# Edits to a minibinder against Pseudoalteromonas Cys-tRNA(Pro)/Cys-tRNA(Cys) deacylase

The target is the Cys-tRNA(Pro)/Cys-tRNA(Cys) deacylase from Pseudoalteromonas.

Target sequence: MTPAIQLLNKHKISFEVLKFEHDPGITEFAHEATQALALEPHKVFKTLVISVDGRLSVAVTPATQMVDLKAFAKSCKGKKAQLATQQQAENATGYQLGGISPFAHKKRLPVILHNSALNYDTIYVSGGRRGLELALSPTALKTLCLAQVADF

Starting binder sequence: SRSAQEQLVREIQRAFQKLSPSQQARVRRRFGGLAERAIRGRELRRDRRRREELQDMLNFIYELLW

Co-folded model of the target and the binder:
């Protein structure tokens, strides 16, 4: 049971929990989950913490592509974006790197959802620890996280 | 600043070591000689453009890890 799962249950969100045994020697976390669970790769979304003009925001973005940091900054009405350090990301979210869920962050952070998510009825995101994935509606994610939708 | 650029290089080195060999190859292809100098600890010019290039490299590496 993770904070993310507790939050989804509290709000009665429909979701599925998918588990696999994480190999501690693997650092390509989204790829590992995709392979271990036989997921469709373009439906797998990673959660990144990004600093925009010194303020932390969250990107929920396809695991199969790199973030356009200039577009992300523009979506946040900022100028310069950079990935947060591991320590910044873990401190702000309360999760461990490789298991960062978009839900139930320790600090309230703006969430931006990549618009490609809305092409699918179901997407996969971290459930809040390595080896734990959630399948749920991107519309439910957008609503619960109060996420802005953008192309970045 | 010299201190900020040195911190970027150190973080690049730490993060690079966590990458798989294929991911390391992607970094080398994308950043060329800058990657080799940063990873090996070679002397780099200290200016704003070089610091921005190093930040771009770190962003790329972080995204490969996450």
């Amino acid at each position: 049971m993770t904070p993310a799962i507790q939050l989804l249950n509290k709000h009665k969100i429909s979701f599925e929990v998918l588990k696999f045994e994480h190999d501690p020697g693997i650092t390509e976390f989204a790829h590992e989950a995709t392979q271990a669970l036989a997921l469709e790769p373009h439906k797998v979304f990673k959660t990144l913490v990004i600093s925009v003009d010194g303020r932390l925001s969250v990107a929920v973005t396809p695991a199969t592509q790199m973030v356009d940091l200039k577009a992300f900054a523009k979506s946040c009405k900022g100028k310069k974006a950079q990935l947060a350090t591991q320590q910044q990301a873990e401190n702000a979210t309360g999760y461990q790197l490789g298991g960062i869920s978009p839900f139930a962050h320790k600090k309230r952070l703006p969430v931006i959802l990549h618009n490609s998510a809305l092409n699918y009825d179901t997407i996969y995101v971290s459930g809040g620890r390595r080896g734990l994935e959630l399948a749920l509606s991107p519309t439910a994610l957008k609503t619960l996280c109060l996420a802005q939708v953008a192309d970045f | 600043s010299r201190s900020a650029q040195e911190q970027l290089v150190r973080e690049i080195q730490r993060a690079f070591q966590k990458l798989s060999p294929s991911q390391q190859a992607r970094v080398r292809r994308r950043f060329g000689g800058l990657a080799e100098r940063a990873i090996r600890g070679r002397e780099l010019r200290r200016d704003r453009r070089r610091r921005e290039e190093l930040q771009d490299m770190l962003n790329f590496i972080y995204e490969l890890l996450w």

All structures and outcomes described here are computational predictions, not measurements.

1. Phe60→Val/Glu63→His is predicted to diminish binding, so the starting design remains the incumbent. In the binder's fourth helix, Phe60 rests against target Met66, while Glu63 forms a salt bridge with target Lys46, hydrogen-bonds to the Val67 backbone and lies against Leu48, Met66 and Val67. The variant cannot be placed reliably on the target, and this pairing alone cannot show which edit is responsible.

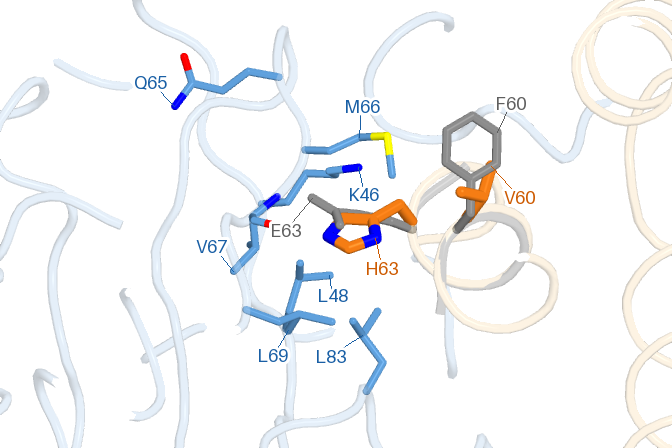
Phe60→Val/Glu63→His near target Lys46, Met66 and Val67, with old side chains in gray, new ones in orange and target residues in blue. Each close-up shows one of several predicted models, with close polar atoms joined by dashes; the text follows the consensus of the predictions, so the two can differ.

2. With Glu63→Arg, predicted affinity is far lower, and the edit is dropped. No dependable model of the complex emerges. A positive side chain replaces the acidic partner of target Lys46, so the likely cause is an attraction turned into a repulsion, perhaps worsened by arginine's length.

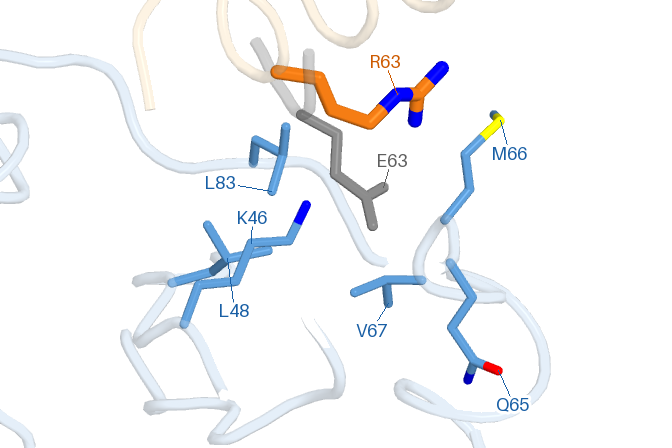
Glu63→Arg with target Lys46, Leu48, Met66 and Val67.

3. Phe60→Tyr leaves predicted binding about the same, and the incumbent stands. Either ring lies against target Met66, which suggests that this contact has room for a hydroxyl but gains nothing from it.

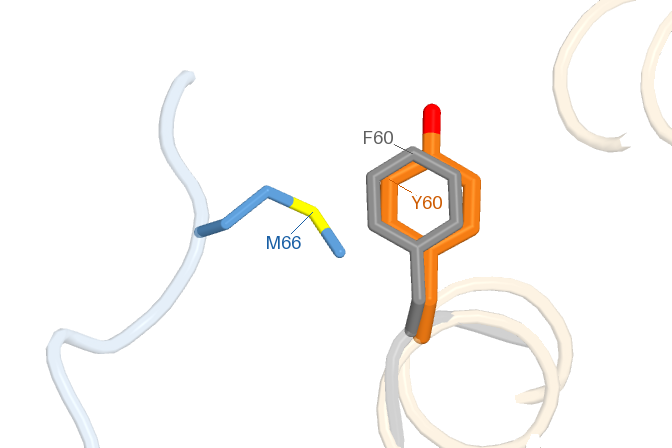
Phe60→Tyr beside target Met66.

4. Ser22→Arg is expected neither to help nor to hurt and is not kept. In the binder's second helix, both serine and arginine only graze target Glu28. Placing an opposite charge nearby is not enough to produce a salt bridge.

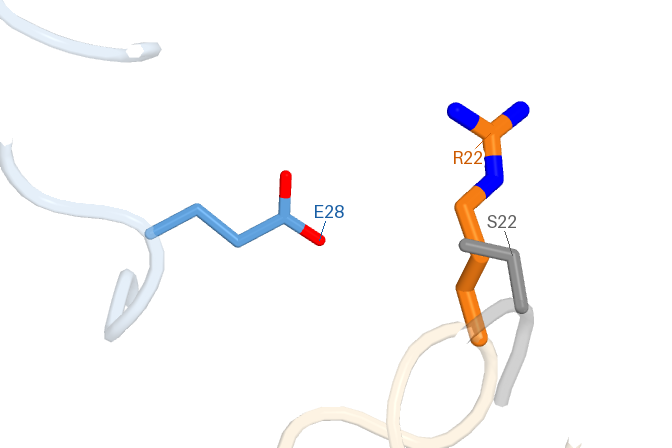
Ser22→Arg beside target Glu28.

5. Leu65→Gln makes little difference to predicted affinity, so leucine stays. At the end of the binder's fourth helix, it brushes target Thr27 and Phe29, and glutamine adds only a glancing contact with target Leu97. The position seems too peripheral for the change in polarity to matter.

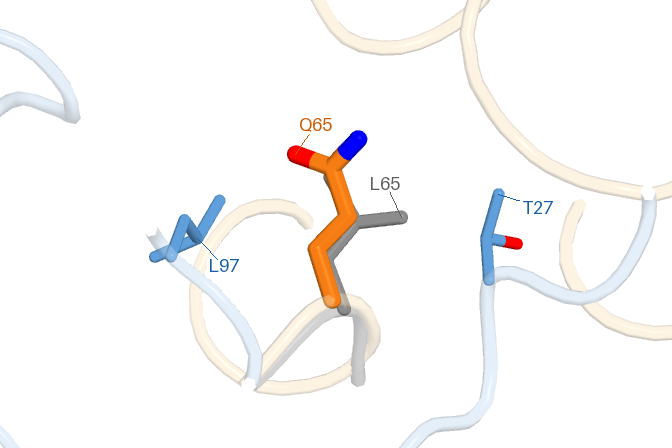
Leu65→Gln with target Thr27 and Leu97.

6. The Trp66→Gln variant is predicted to bind far more tightly and becomes the incumbent. Tryptophan, the binder's last residue, sits just beyond the fourth helix among target Leu48, Leu83, Ala89 and Leu97. Glutamine keeps the Leu48 and Leu97 contacts and adds a hydrogen bond to the backbone of target Val49, while binder Leu64 settles against target Met66. The gain may come from the new bond, from relief of an awkward fit for the bulky indole, or both.

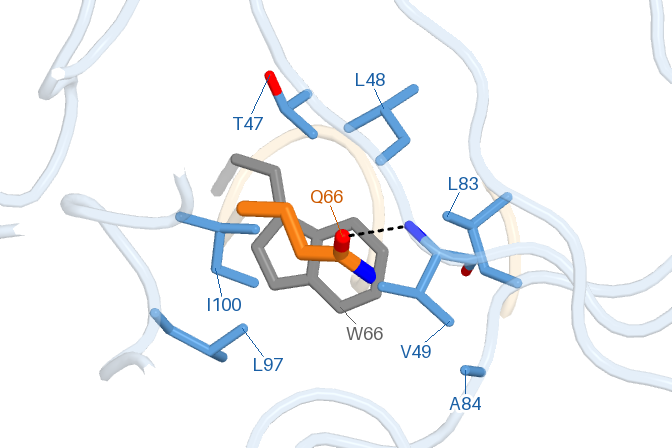
Trp66→Gln with target Leu48, Val49, Leu83 and Leu97.

7. Gln55→Arg leaves predicted affinity essentially level and is set aside. In the fourth helix, glutamine touches and hydrogen-bonds to target Gln82, whereas arginine gives this up and sits near the like charge of target Lys80. Binder Gln66 meanwhile gains a hydrogen bond to the backbone of target Ala84, which may offset the loss.

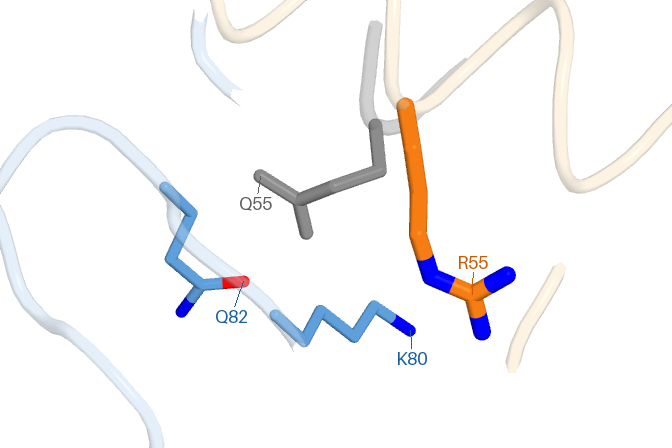
Gln55→Arg with target Lys80 and Gln82.

8. Tyr62→Phe/Glu63→Arg is expected to hurt binding badly, and the incumbent holds. Binder Tyr62 lies against target Leu83 and Thr85, and Glu63 pairs with target Lys46, but the variant has no trustworthy bound structure to compare. Arg63 alone is very damaging in variant 2 and could explain this result, leaving the effect of removing the tyrosine hydroxyl unknown.

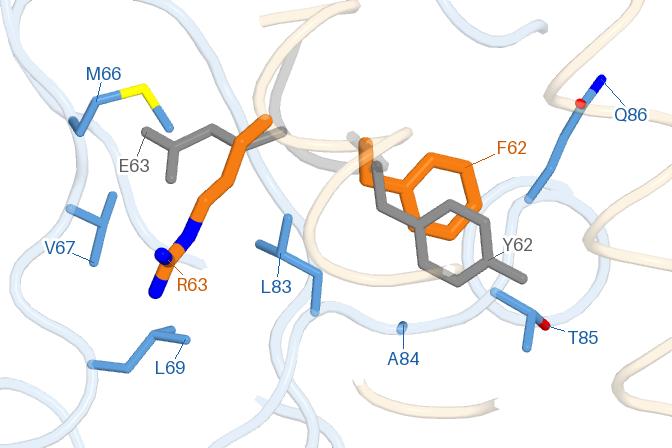
Tyr62→Phe/Glu63→Arg with target Met66, Val67, Leu83 and Thr85.

9. Tyr62→Arg is predicted to boost binding and joins Gln66 in the incumbent. Arginine preserves this fourth-helix position's contacts with target Leu83 and Thr85 and adds a hydrogen bond to the Leu83 backbone. Binder Gln66 also gains one to the backbone of target Ala84. Arginine plausibly suits the site because its long stem supplies packing while its tip donates to a backbone carbonyl.

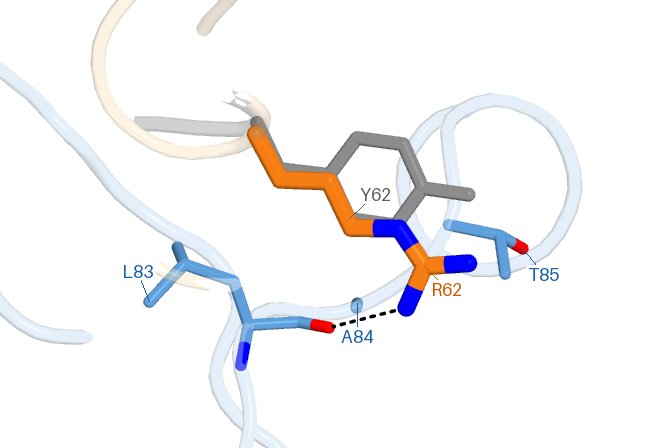
Tyr62→Arg with target Leu83, Ala84 and Thr85.

10. Arg62→Glu lowers predicted affinity, so arginine is retained. Glutamate still touches target Leu83 but loses both the backbone hydrogen bond and the contact with target Thr85. That fits a shorter side chain whose carboxylate has no hydrogen to offer a carbonyl.

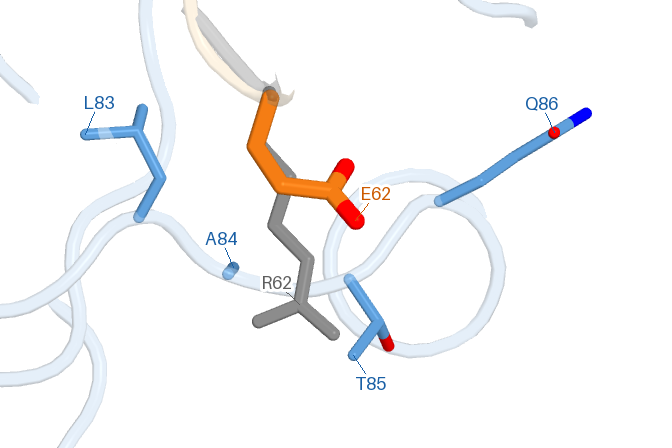
Arg62→Glu with target Leu83, Ala84, Thr85 and Gln86.

11. With Ala25→Glu/Gln66→Phe, predicted affinity is higher, and both edits pass into the incumbent. Binder position 25, in the second helix, makes no lasting target contact before or after. Phe66 gives up glutamine's hydrogen bonds to the backbone of target Val49 and Ala84, but nestles among Leu48, Val49, Leu83, Ala89, Leu97 and Ile100, and its own backbone hydrogen-bonds to that of target Gly98. Better filling of this hydrophobic pocket is a plausible cause, though this variant does not separate the edits.

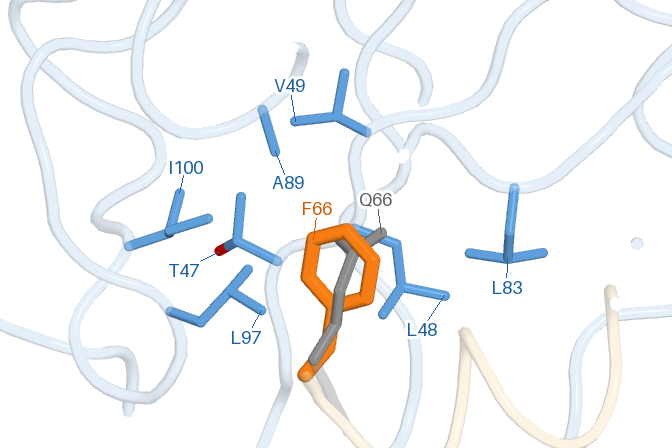
Gln66→Phe with target Leu48, Val49, Leu83, Ala89, Leu97 and Ile100.

12. Asn59→Phe is predicted to diminish binding sharply and is discarded. From the fourth helix, asparagine touches target Leu69 and hydrogen-bonds to the backbone of target Leu83. A phenyl ring cannot make that bond and may be too large for the space, although the modelled complex is too uncertain to show where it goes.

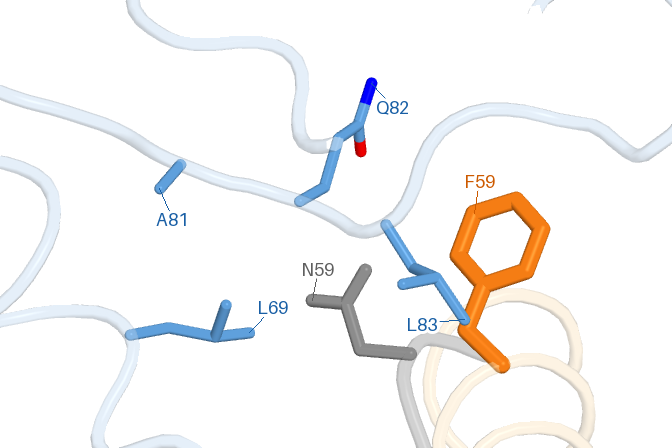
Asn59→Phe with target Leu69, Ala81, Gln82 and Leu83.

13. Gln17→Arg has no appreciable effect on predicted binding and is not carried forward. Neither residue keeps in contact with the target from this spot in the binder's first helix. The hydrogen bond from binder Ser22 to target Glu28 disappears, suggesting that it contributes little.

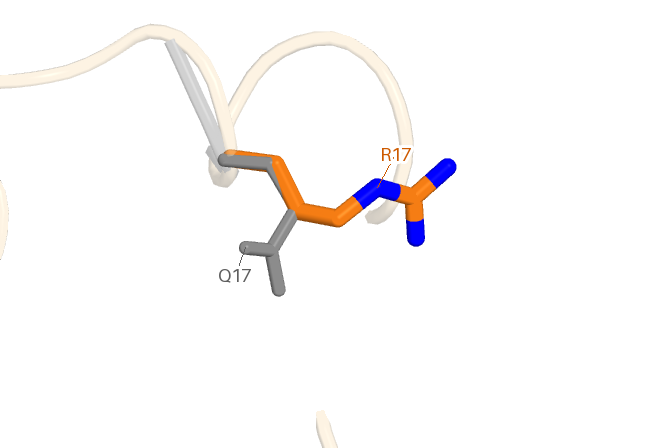
Gln17→Arg, with no target residue near enough to be drawn.

14. The Phe66→Gln variant is predicted to bind more weakly, so phenylalanine stays. Glutamine recovers its bonds to the backbone of target Val49 and Ala84, but its packing shrinks to Leu48 and Leu97 and the Gly98 bond goes. Binder Ser22 also loses its bond to target Glu28, and binder Gln55 its packing against target Gln82. Because Glu25 remains in the binder, this reversal isolates position 66 and supports crediting phenylalanine for the gain in variant 11.

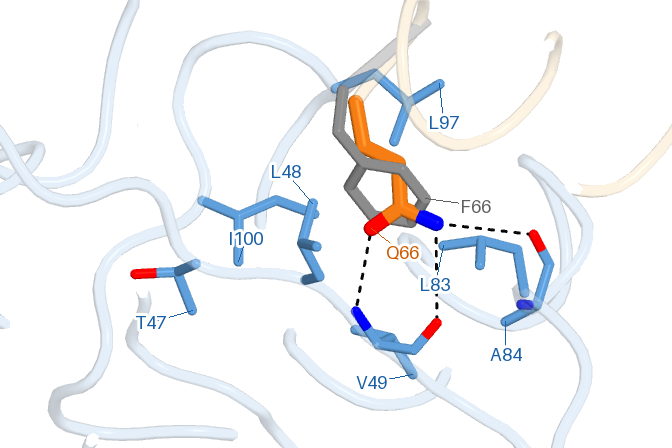
Phe66→Gln with target Leu48, Val49, Ala84 and Leu97.

15. After Phe60→Val, predicted affinity is much as before, and the incumbent is unchanged. Valine still meets target Met66, so an aromatic ring appears unnecessary. This points toward Glu63→His as the harmful edit in variant 1, though the surrounding binder now differs.

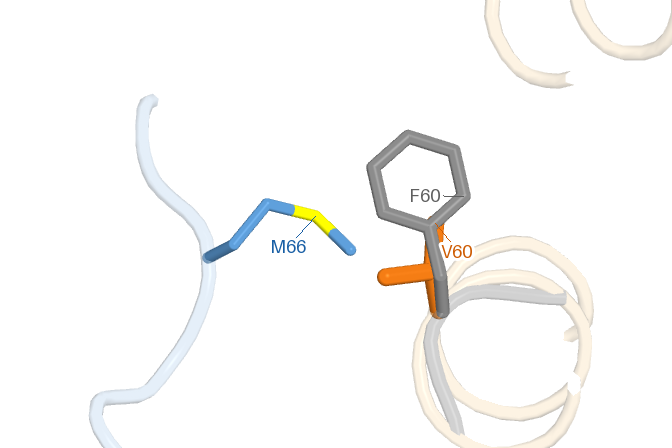
Phe60→Val beside target Met66.

16. Phe66→Leu is expected to hurt binding greatly and is rejected. Leucine reaches only target Leu48 and Leu97 and lacks the Gly98 bond. Binder Lys18 and Ser22 lose their hydrogen bonds to target Gln86 and Glu28, and binder Glu63 parts from target Leu83, although binder Asn59 gains contact with target Gln82. Hydrophobicity alone seems insufficient, since leucine offers neither phenylalanine's fit nor glutamine's hydrogen bonds.

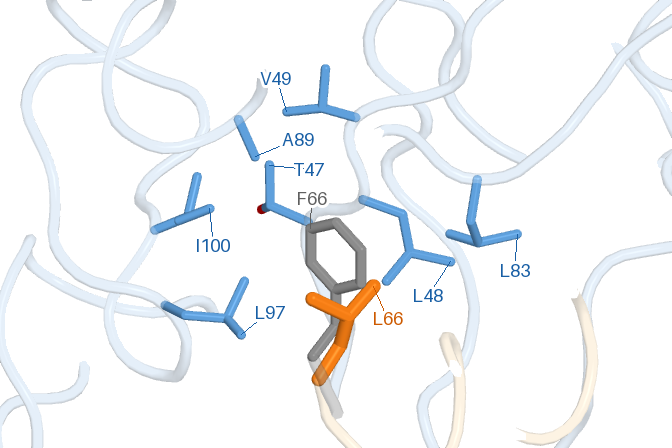
Phe66→Leu with target Leu48, Leu83, Leu97 and Ile100.

17. Asn59→Gln gives a much lower predicted affinity, and asparagine is kept. The longer amide still touches target Leu69 and adds Met66, but its hydrogen bond moves from the backbone of target Leu83 to that of Val67. Binder Gln23 now rests against target Thr27, and binder Arg26 forms a salt bridge with target Glu28, while binder Lys18, Ser22 and Gln55 lose their respective contacts with target Gln86, Glu28 and Gln82. One extra methylene appears to shift the binder into a less favorable position.

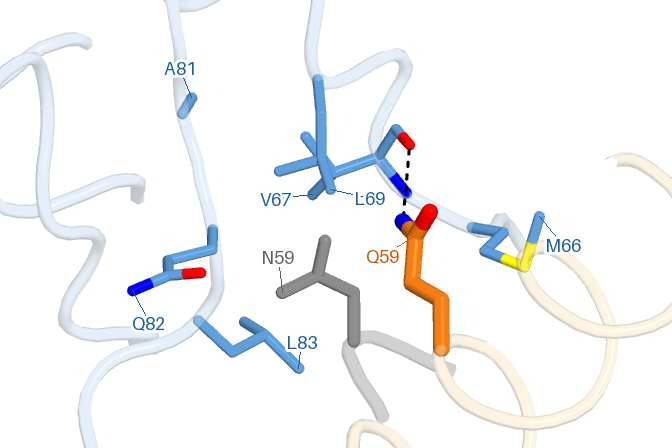
Asn59→Gln with target Met66, Val67, Leu69 and Leu83.

18. Glu63→Asp is predicted to diminish binding and is not adopted. Aspartate keeps the salt bridge with target Lys46, the bond to the Val67 backbone and the Met66 contact, but no longer lies against Leu48, Val67 or Leu83. Charge thus seems to be only part of glutamate's role, with its extra length supplying useful packing.

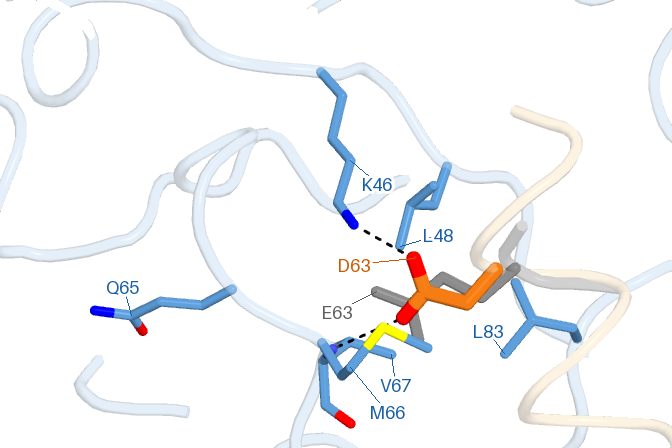
Glu63→Asp with target Lys46, Leu48, Met66, Val67 and Leu83.

The best design overall is variant 11, which carries Ala25→Glu/Tyr62→Arg/Trp66→Phe relative to the starting binder and is predicted to bind far more tightly than it.

Final binder sequence: SRSAQEQLVREIQRAFQKLSPSQQERVRRRFGGLAERAIRGRELRRDRRRREELQDMLNFIRELLF

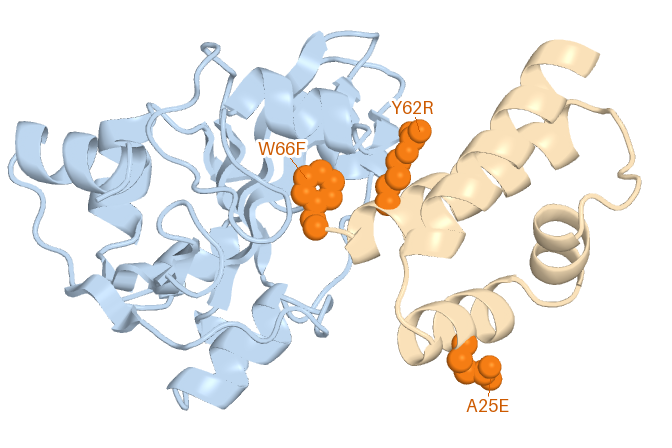
The final complex, with the target in pale blue, the binder in pale orange and the side chains that differ from the start as orange spheres.

Against this target, the predictions favor an interface carried by binder positions 59, 62, 63 and 66, combining close packing with hydrogen bonds to the target's backbone. Asparagine at 59 and arginine at 62 both bond to the backbone of target Leu83. Glutamate at 63 has the charge to pair with target Lys46 and the length to reach the neighboring leucines. At 66, phenylalanine best suits the pocket around target Leu48, Leu83 and Leu97, with glutamine a lesser, polar alternative. There is more freedom at binder position 60, where phenylalanine, tyrosine and valine all serve, and the edits tried at 17, 22, 55 and 65 change little. The predictions argue against enlarging residue 59, putting glutamate at 62, shortening residue 63 or reversing its charge, and ending the binder with tryptophan or leucine.